Side-chain choices for a minibinder against a phage integrase

A protein surface that mixes methionines and branched hydrocarbons with charged and amide groups poses a double problem: a partner must cover the nonpolar atoms without stranding the polar ones away from water. Here that surface belongs to the tyrosine recombinase domain of the integrase from Staphylococcus phage L54a.

Target: KMYNYLEMEQVIQIRDFILNDNNMQYRARILVAGAVEVQALTGMRIGELLALQVKDVDLKNKTIAINGTIHRIKCNAGFGHKDTTKTAGSKRKIAINSRIANVLKKIMLENKKMQQWEPSYVDRGFIFTTCQGNPMQGSRINKRLSSAAESLNINKKVTTHTLRHTHISLLAEMNISLKAIMKRVGHRDEKTTIKVYTHVTEKMDRELEQ

Starting 77-residue minibinder: SGIEEVLEMVREEIERTKRRLARTGSPIVGSNVRDLEWMLSFFENVREILRENGLGGDAEERMRRYFLREKRRFRAR

A model of the two together, with the target as the first chain:
Amino acid sequence: KMYNYLEMEQVIQIRDFILNDNNMQYRARILVAGAVEVQALTGMRIGELLALQVKDVDLKNKTIAINGTIHRIKCNAGFGHKDTTKTAGSKRKIAINSRIANVLKKIMLENKKMQQWEPSYVDRGFIFTTCQGNPMQGSRINKRLSSAAESLNINKKVTTHTLRHTHISLLAEMNISLKAIMKRVGHRDEKTTIKVYTHVTEKMDRELEQ
Amino acid sequence: SGIEEVLEMVREEIERTKRRLARTGSPIVGSNVRDLEWMLSFFENVREILRENGLGGDAEERMRRYFLREKRRFRAR
């Protein structure tokens, strides 16, 4: 059985590596490192993260409404279409903390700066955007994760799925019930969530017996 | 309330480590601060999840054990 999830320290190392990558533009570092951190602390699917809009974030009450995913097609407003019609079983509102809120606030500020200085930027309300205001592509985040993992000698395939599995793993280590975990991360891919949960809880049981 | 006690333990360790960073300027100590701040953030998420889904008394012990394990690991580096 191969369970691709990270330890808390590895998430931090990857985020820090990306933030300090001088081969990336400053805004790109902020957005990609932010995406890594938010996904690891929320367990969102990558399509849900990339579909996140300013209106979905309640900074005062510290919640995120997860209500759609990105389809990678061209639409009237530009590349990338948010689909909210097929996620009824996955629609959820989750609590976030001050750290996640501050990361999102910083990204929103960077987007405002981009809108002021880049004529081709169109504000479509997305948070994780290209320089044109369209949703970012998950492949760019995966590329940076792979590069960071390689540079840090992490002997695992690290993708945005790995970050979601890491969230599940950390919650399972804290003995959060499978039901509560599924409510937070969404119900659509239950088999993978169950496998990660079971692996972690069996590992914890063995360690407690010692 | 027991969970709040663990959160306070982590906050106190963050402040202690920040003071050590100010005295030493050590990049390793700086890394420990960032690790502890992330841990606090994750523990706050656990607290909110438990508030939404009912009590989790065992979670307090799991959080405490995790913190003490990582604190020991920080000393080893």

All structures and binding effects described here are computed, not measured.

The binder's second helix lays Trp38 and Phe42 against target Met8 and Leu41, while its third brings Arg62 and Tyr66 to target Glu173 and Met174. Each mutant carries substitutions in the binder and is compared with the parent sequence, the best design so far.

With Ile49Val/Arg62Ala, computed binding goes down. Valine still touches target Arg184 but no longer reaches Leu171, and alanine cannot make the arginine's hydrogen bond to the backbone of target Glu173. Either loss could be responsible.

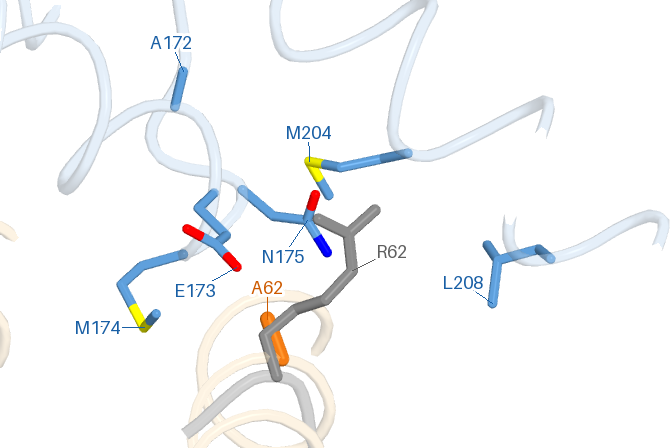
Arg62Ala beside target Glu173, Met174 and Asn175, with the old side chain gray, the new one orange and target residues blue. These views use one predicted model apiece and draw its polar contacts as dashes; some don't hold up in repeat predictions, and the text doesn't count them.

Glu48Val/Leu50Trp/Asp58His/Arg62Asn underperforms in silico. Asparagine preserves the bond to target Glu173 and tryptophan still meets target Ile176, but histidine gives up the hydrogen bond to target Asn175. That loss may contribute, although it is not isolated.

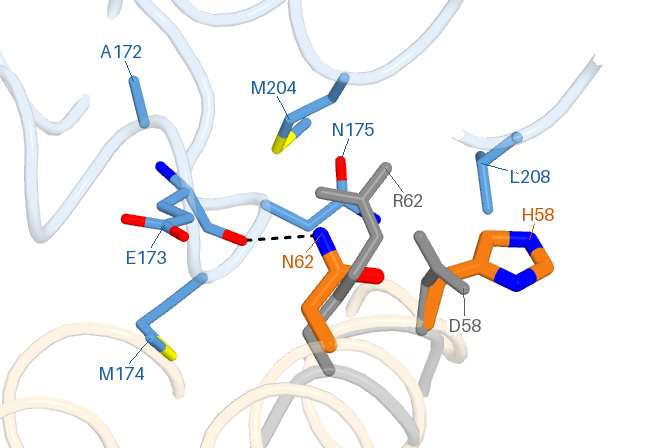
Arg62Asn and Asp58His near target Glu173, Met174 and Asn175.

Phe42Ser makes the modelled interaction slightly weaker. The ring lies among target Met8, Leu41, Leu170, Leu171 and Met174, whereas serine reaches only Met8. A small hydroxyl presumably suits this greasy patch less well, though the penalty is modest for so much lost packing.

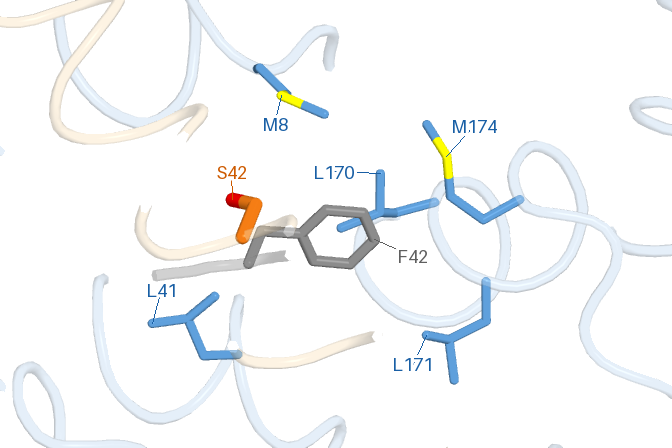
Phe42Ser among target Met8, Leu41, Leu170, Leu171 and Met174.

The Tyr66Val mutant is expected to be a weaker binder. Tyrosine rests against target Met8, Glu173 and Met174, which valine only grazes, suggesting that this position needs a longer reach.

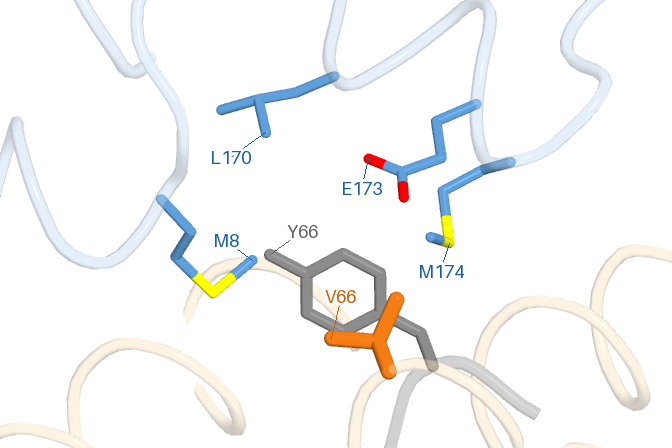
Tyr66Val facing target Met8, Glu173 and Met174.

Val46Phe sends computed binding down sharply. The ring keeps target Met174 and adds Ile176, but binder Trp38 loses its packing against target Val11, Glu37 and Ala40. Extra bulk here may disturb how the whole helix sits.

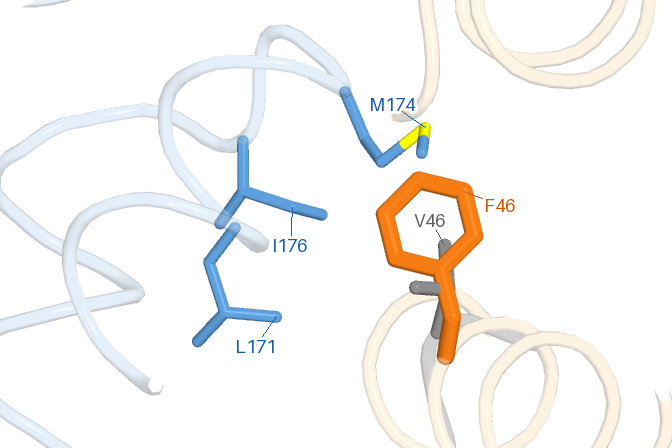
Val46Phe beside target Leu171, Met174 and Ile176.

For Arg34Lys/Trp38Tyr/Glu52Gly/Arg62Gln, the modelled interaction gets weaker. Lysine maintains the salt bridge to target Asp16. Tyrosine, however, lacks the tryptophan's contacts with target Glu37, Ala40 and Arg99, and glutamine drops the bond to target Glu173. Glycine may also loosen the helix.

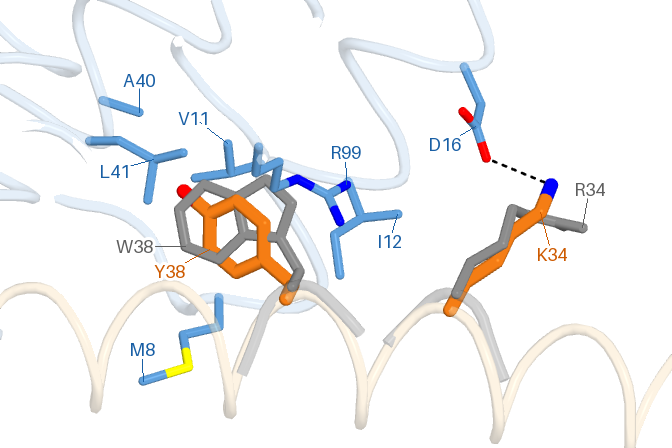
Trp38Tyr and Arg34Lys with target Met8, Ile12, Asp16 and Leu41.

Met63Ile underperforms the parent sequence in silico. Both side chains touch target Met174, so the local contact does not explain the result. Binder Val46 loses that methionine, hinting that the branched replacement shifts nearby packing.

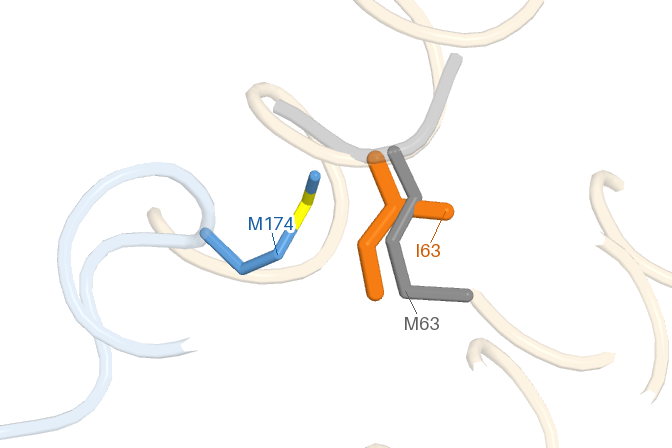
Met63Ile against target Met174.

Trp38Met/Ile49Trp is expected to be a much weaker binder. Methionine retains target Met8, Val11, Ile12 and Leu41 but releases Glu37, Ala40 and Arg99. The new tryptophan trades target Leu171 for Ile176 and Ala180, and may be too bulky there.

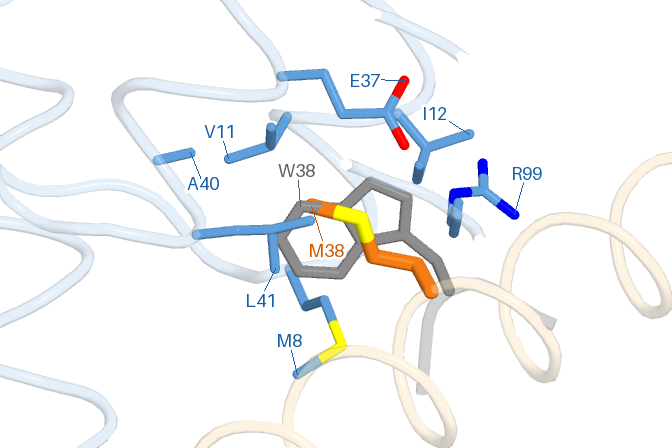
Trp38Met among target Met8, Glu37, Leu41 and Arg99.

With Asp35Trp/Asn53Phe/Asp58Ser/Ala59Leu, computed binding goes far down. The enlarged side chains add packing against target Met8, Glu9, Lys183 and Met174, and serine still bonds to target Asn175. Meanwhile, binder Val46 and Ile49 lose target Met174 and Leu171, respectively, so the additions may displace more useful packing.

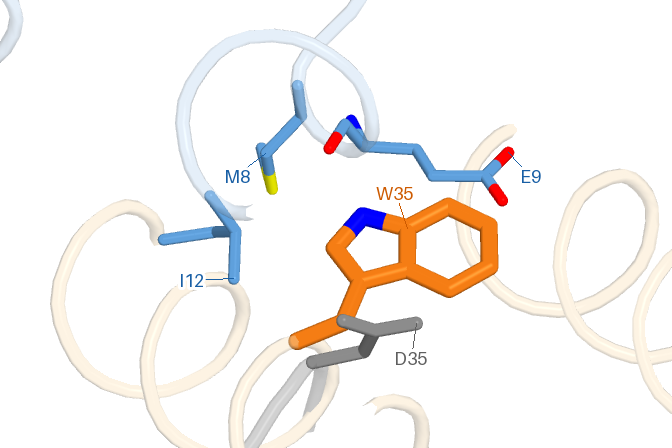
Asp35Trp beside target Met8, Glu9 and Ile12.

Phe42Thr/Ala59Leu/Arg65Trp/Arg77His underperforms by a wide margin in silico. Threonine forfeits target Leu170, Leu171 and Met174, while tryptophan spreads across target Met204, Glu207 and Leu208. Since serine at binder position 42 costs little, the other substitutions may share the blame, including Ala59Leu, also present in the preceding mutant.

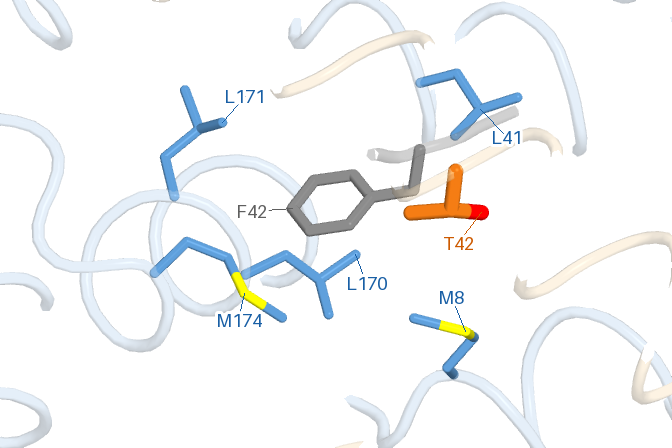
Phe42Thr among target Met8, Leu41, Leu170, Leu171 and Met174.

Phe42Leu/Arg65Lys leaves computed binding about level. Of the ring's partners, leucine keeps only target Leu170, while lysine takes over the contact with target Leu208. A smaller hydrophobe appears adequate at binder position 42.

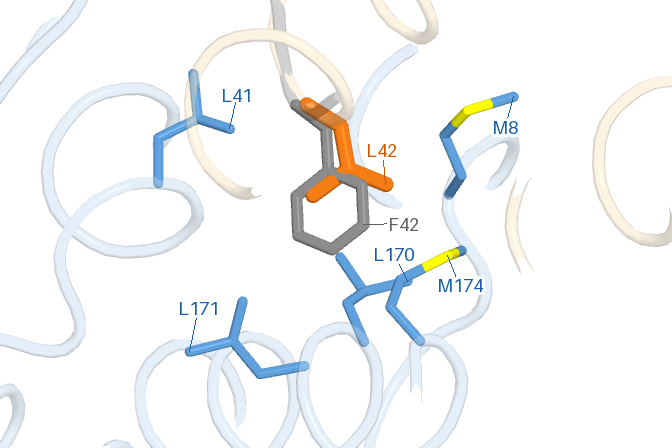
Phe42Leu near target Met8, Leu170 and Met174.

Asp58Glu performs much like the parent sequence in silico and is not retained. The longer acid preserves the hydrogen bond to target Asn175 and also leans against it, with no evident net benefit.

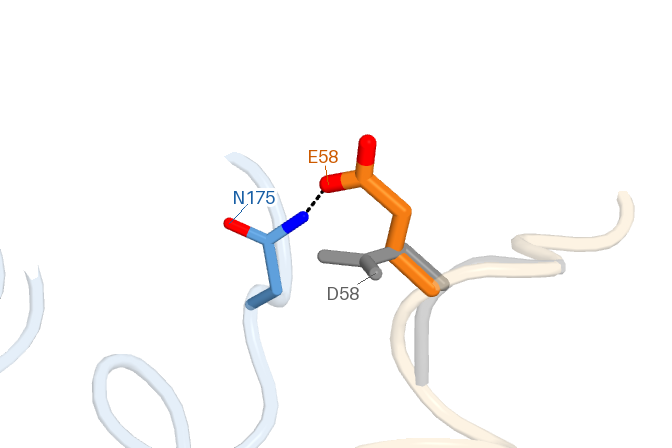
Asp58Glu beside target Asn175.

With Trp38Phe/Asp58Glu, computed binding goes up, and this mutant becomes the parent sequence. Phenylalanine holds target Met8, Val11, Ile12, Leu41 and Arg99 but lacks the hydrogen bond to Glu37, while glutamate touches target Asn175 without bonding. Because Asp58Glu alone is neutral, Trp38Phe probably drives the gain, perhaps by fitting the largely nonpolar patch more easily.

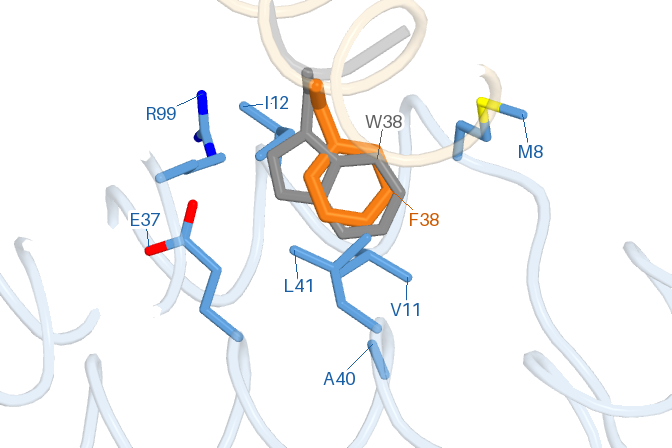
Trp38Phe among target Met8, Val11, Ile12, Glu37 and Leu41.

Glu52Gln/Arg62Leu/Arg65Met/Tyr66Val makes the modelled interaction much weaker. The leucine side chain cannot bond to the backbone of target Glu173, and valine surrenders the tyrosine's packing on target Met8, Glu173 and Met174. Together they plausibly loosen the third helix's hold.

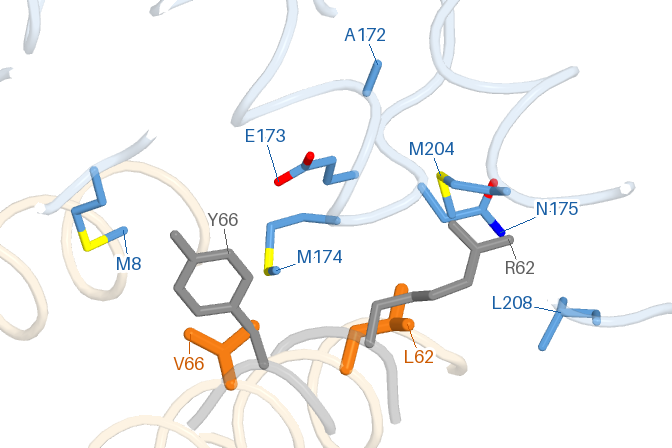
Arg62Leu and Tyr66Val facing target Met8, Glu173, Met174 and Asn175.

Phe38Ile/Asn45Pro/Asn53Met/Tyr66Ile is expected to be a far weaker binder. It cannot be placed reliably on the target, so its contacts are unknown. Removing rings that cover target Met8 and putting proline inside a helix are both plausible causes.

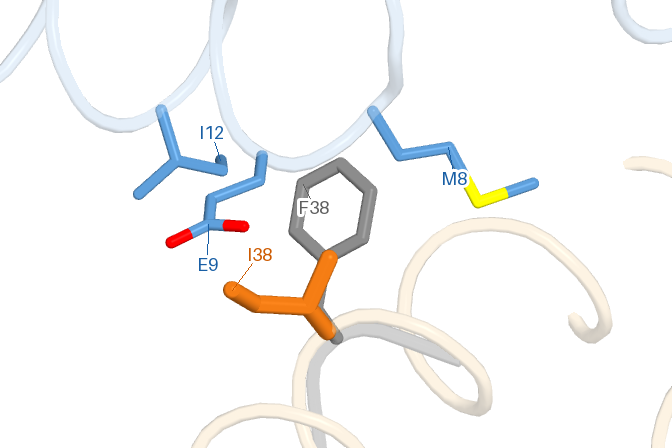
Phe38Ile near target Met8, Glu9 and Ile12, with the old binder superimposed on the new pose.

Asn45Ile slightly outperforms in silico and is carried forward. A hydrogen bond to the backbone of target Leu41 gives way to packing against target Asn97, and binder Phe42 regains target Leu41. The amide's bond may not have repaid the cost of taking it out of water.

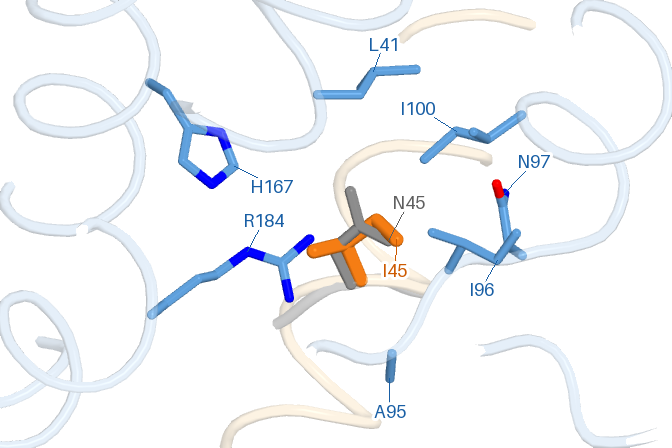
Asn45Ile among target Leu41, Asn97 and Arg184.

With Ser31Leu/Asp35Val/Ile49Val/Leu50Ala, the modelled interaction gets slightly stronger, and all four substitutions enter the parent sequence. Binder Leu31 newly reaches target Glu9 and Gln13, while binder Val35 covers target Met8, Glu9 and Ile12 and removes an acid that probably repelled Glu9. Binder Val49 exchanges target Leu171 for Ile176, from which the alanine largely withdraws. No single substitution can be credited.

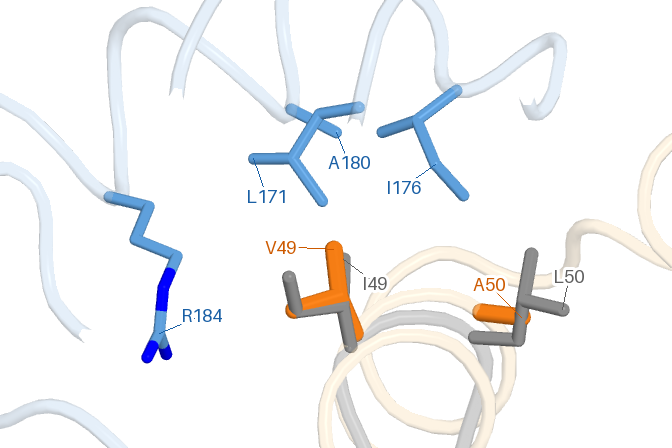
Ile49Val and Leu50Ala near target Leu171, Ile176 and Arg184.

Phe38Met/Tyr66Trp leaves computed binding essentially unchanged, so the parent sequence stands. Methionine meets the same target residues as phenylalanine, and tryptophan keeps target Met8, Leu170 and Met174 without the hydrogen bonds tyrosine now makes to target Glu7 and Met8. This tolerance casts suspicion on Ile49Trp in the earlier methionine mutant, although the backgrounds differ.

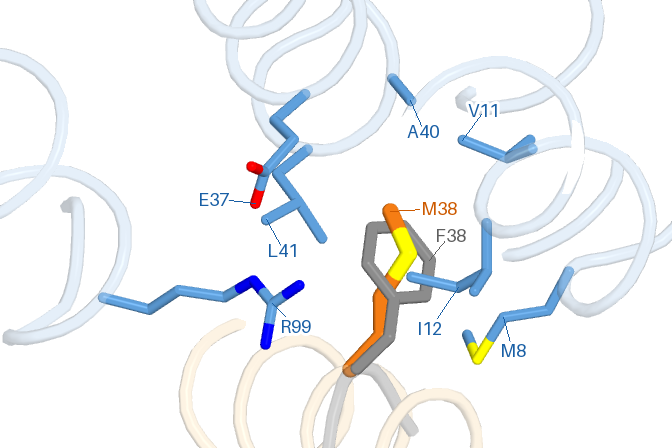
Phe38Met among target Met8, Val11, Ile12, Leu41 and Arg99.

The best design carries Ser31Leu/Asp35Val/Trp38Phe/Asn45Ile/Ile49Val/Leu50Ala/Asp58Glu. Its interface is confidently modelled, and it is expected to be a much stronger binder than the starting design.

Final sequence: SGIEEVLEMVREEIERTKRRLARTGSPIVGLNVRVLEFMLSFFEIVREVARENGLGGEAEERMRRYFLREKRRFRAR

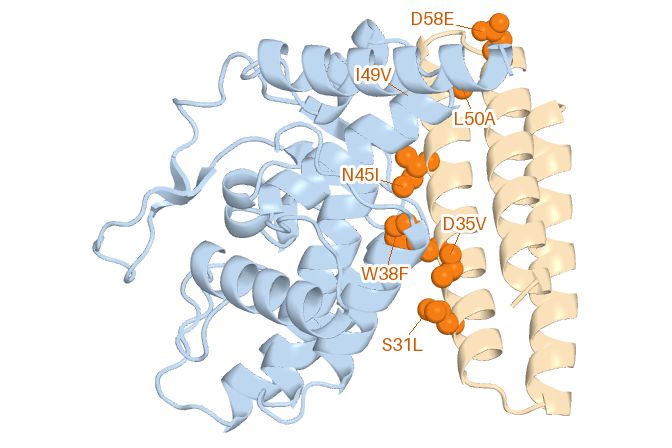
The final complex, with the target pale blue, the binder pale orange and side chains that differ from the start as orange spheres.

For this target, the predictions favor a nonpolar face along the binder's second helix. Position 38 suits phenylalanine, or possibly methionine, against target Met8, Val11, Ile12 and Leu41. Binder position 42 accepts phenylalanine or leucine, 45 slightly prefers isoleucine to asparagine, and 46 and 49 do best as compact hydrophobes. Nonpolar residues at binder positions 31 and 35, near target Glu9, are favored as part of a group.

On the third helix, the predictions favor methionine at 63, a large aromatic at 66 spanning target Met8 and Met174, and, less certainly, arginine at 62 bonding to the target backbone. Modelled salt bridges from binder Arg34, Arg69 and Arg73 to target acids complete the interface. The changes to avoid are a ring at binder position 46, isoleucine at 63 and a short side chain at 66. Combined substitutions also warn against tryptophan at 49, leucine at 59 and proline within the binding helix.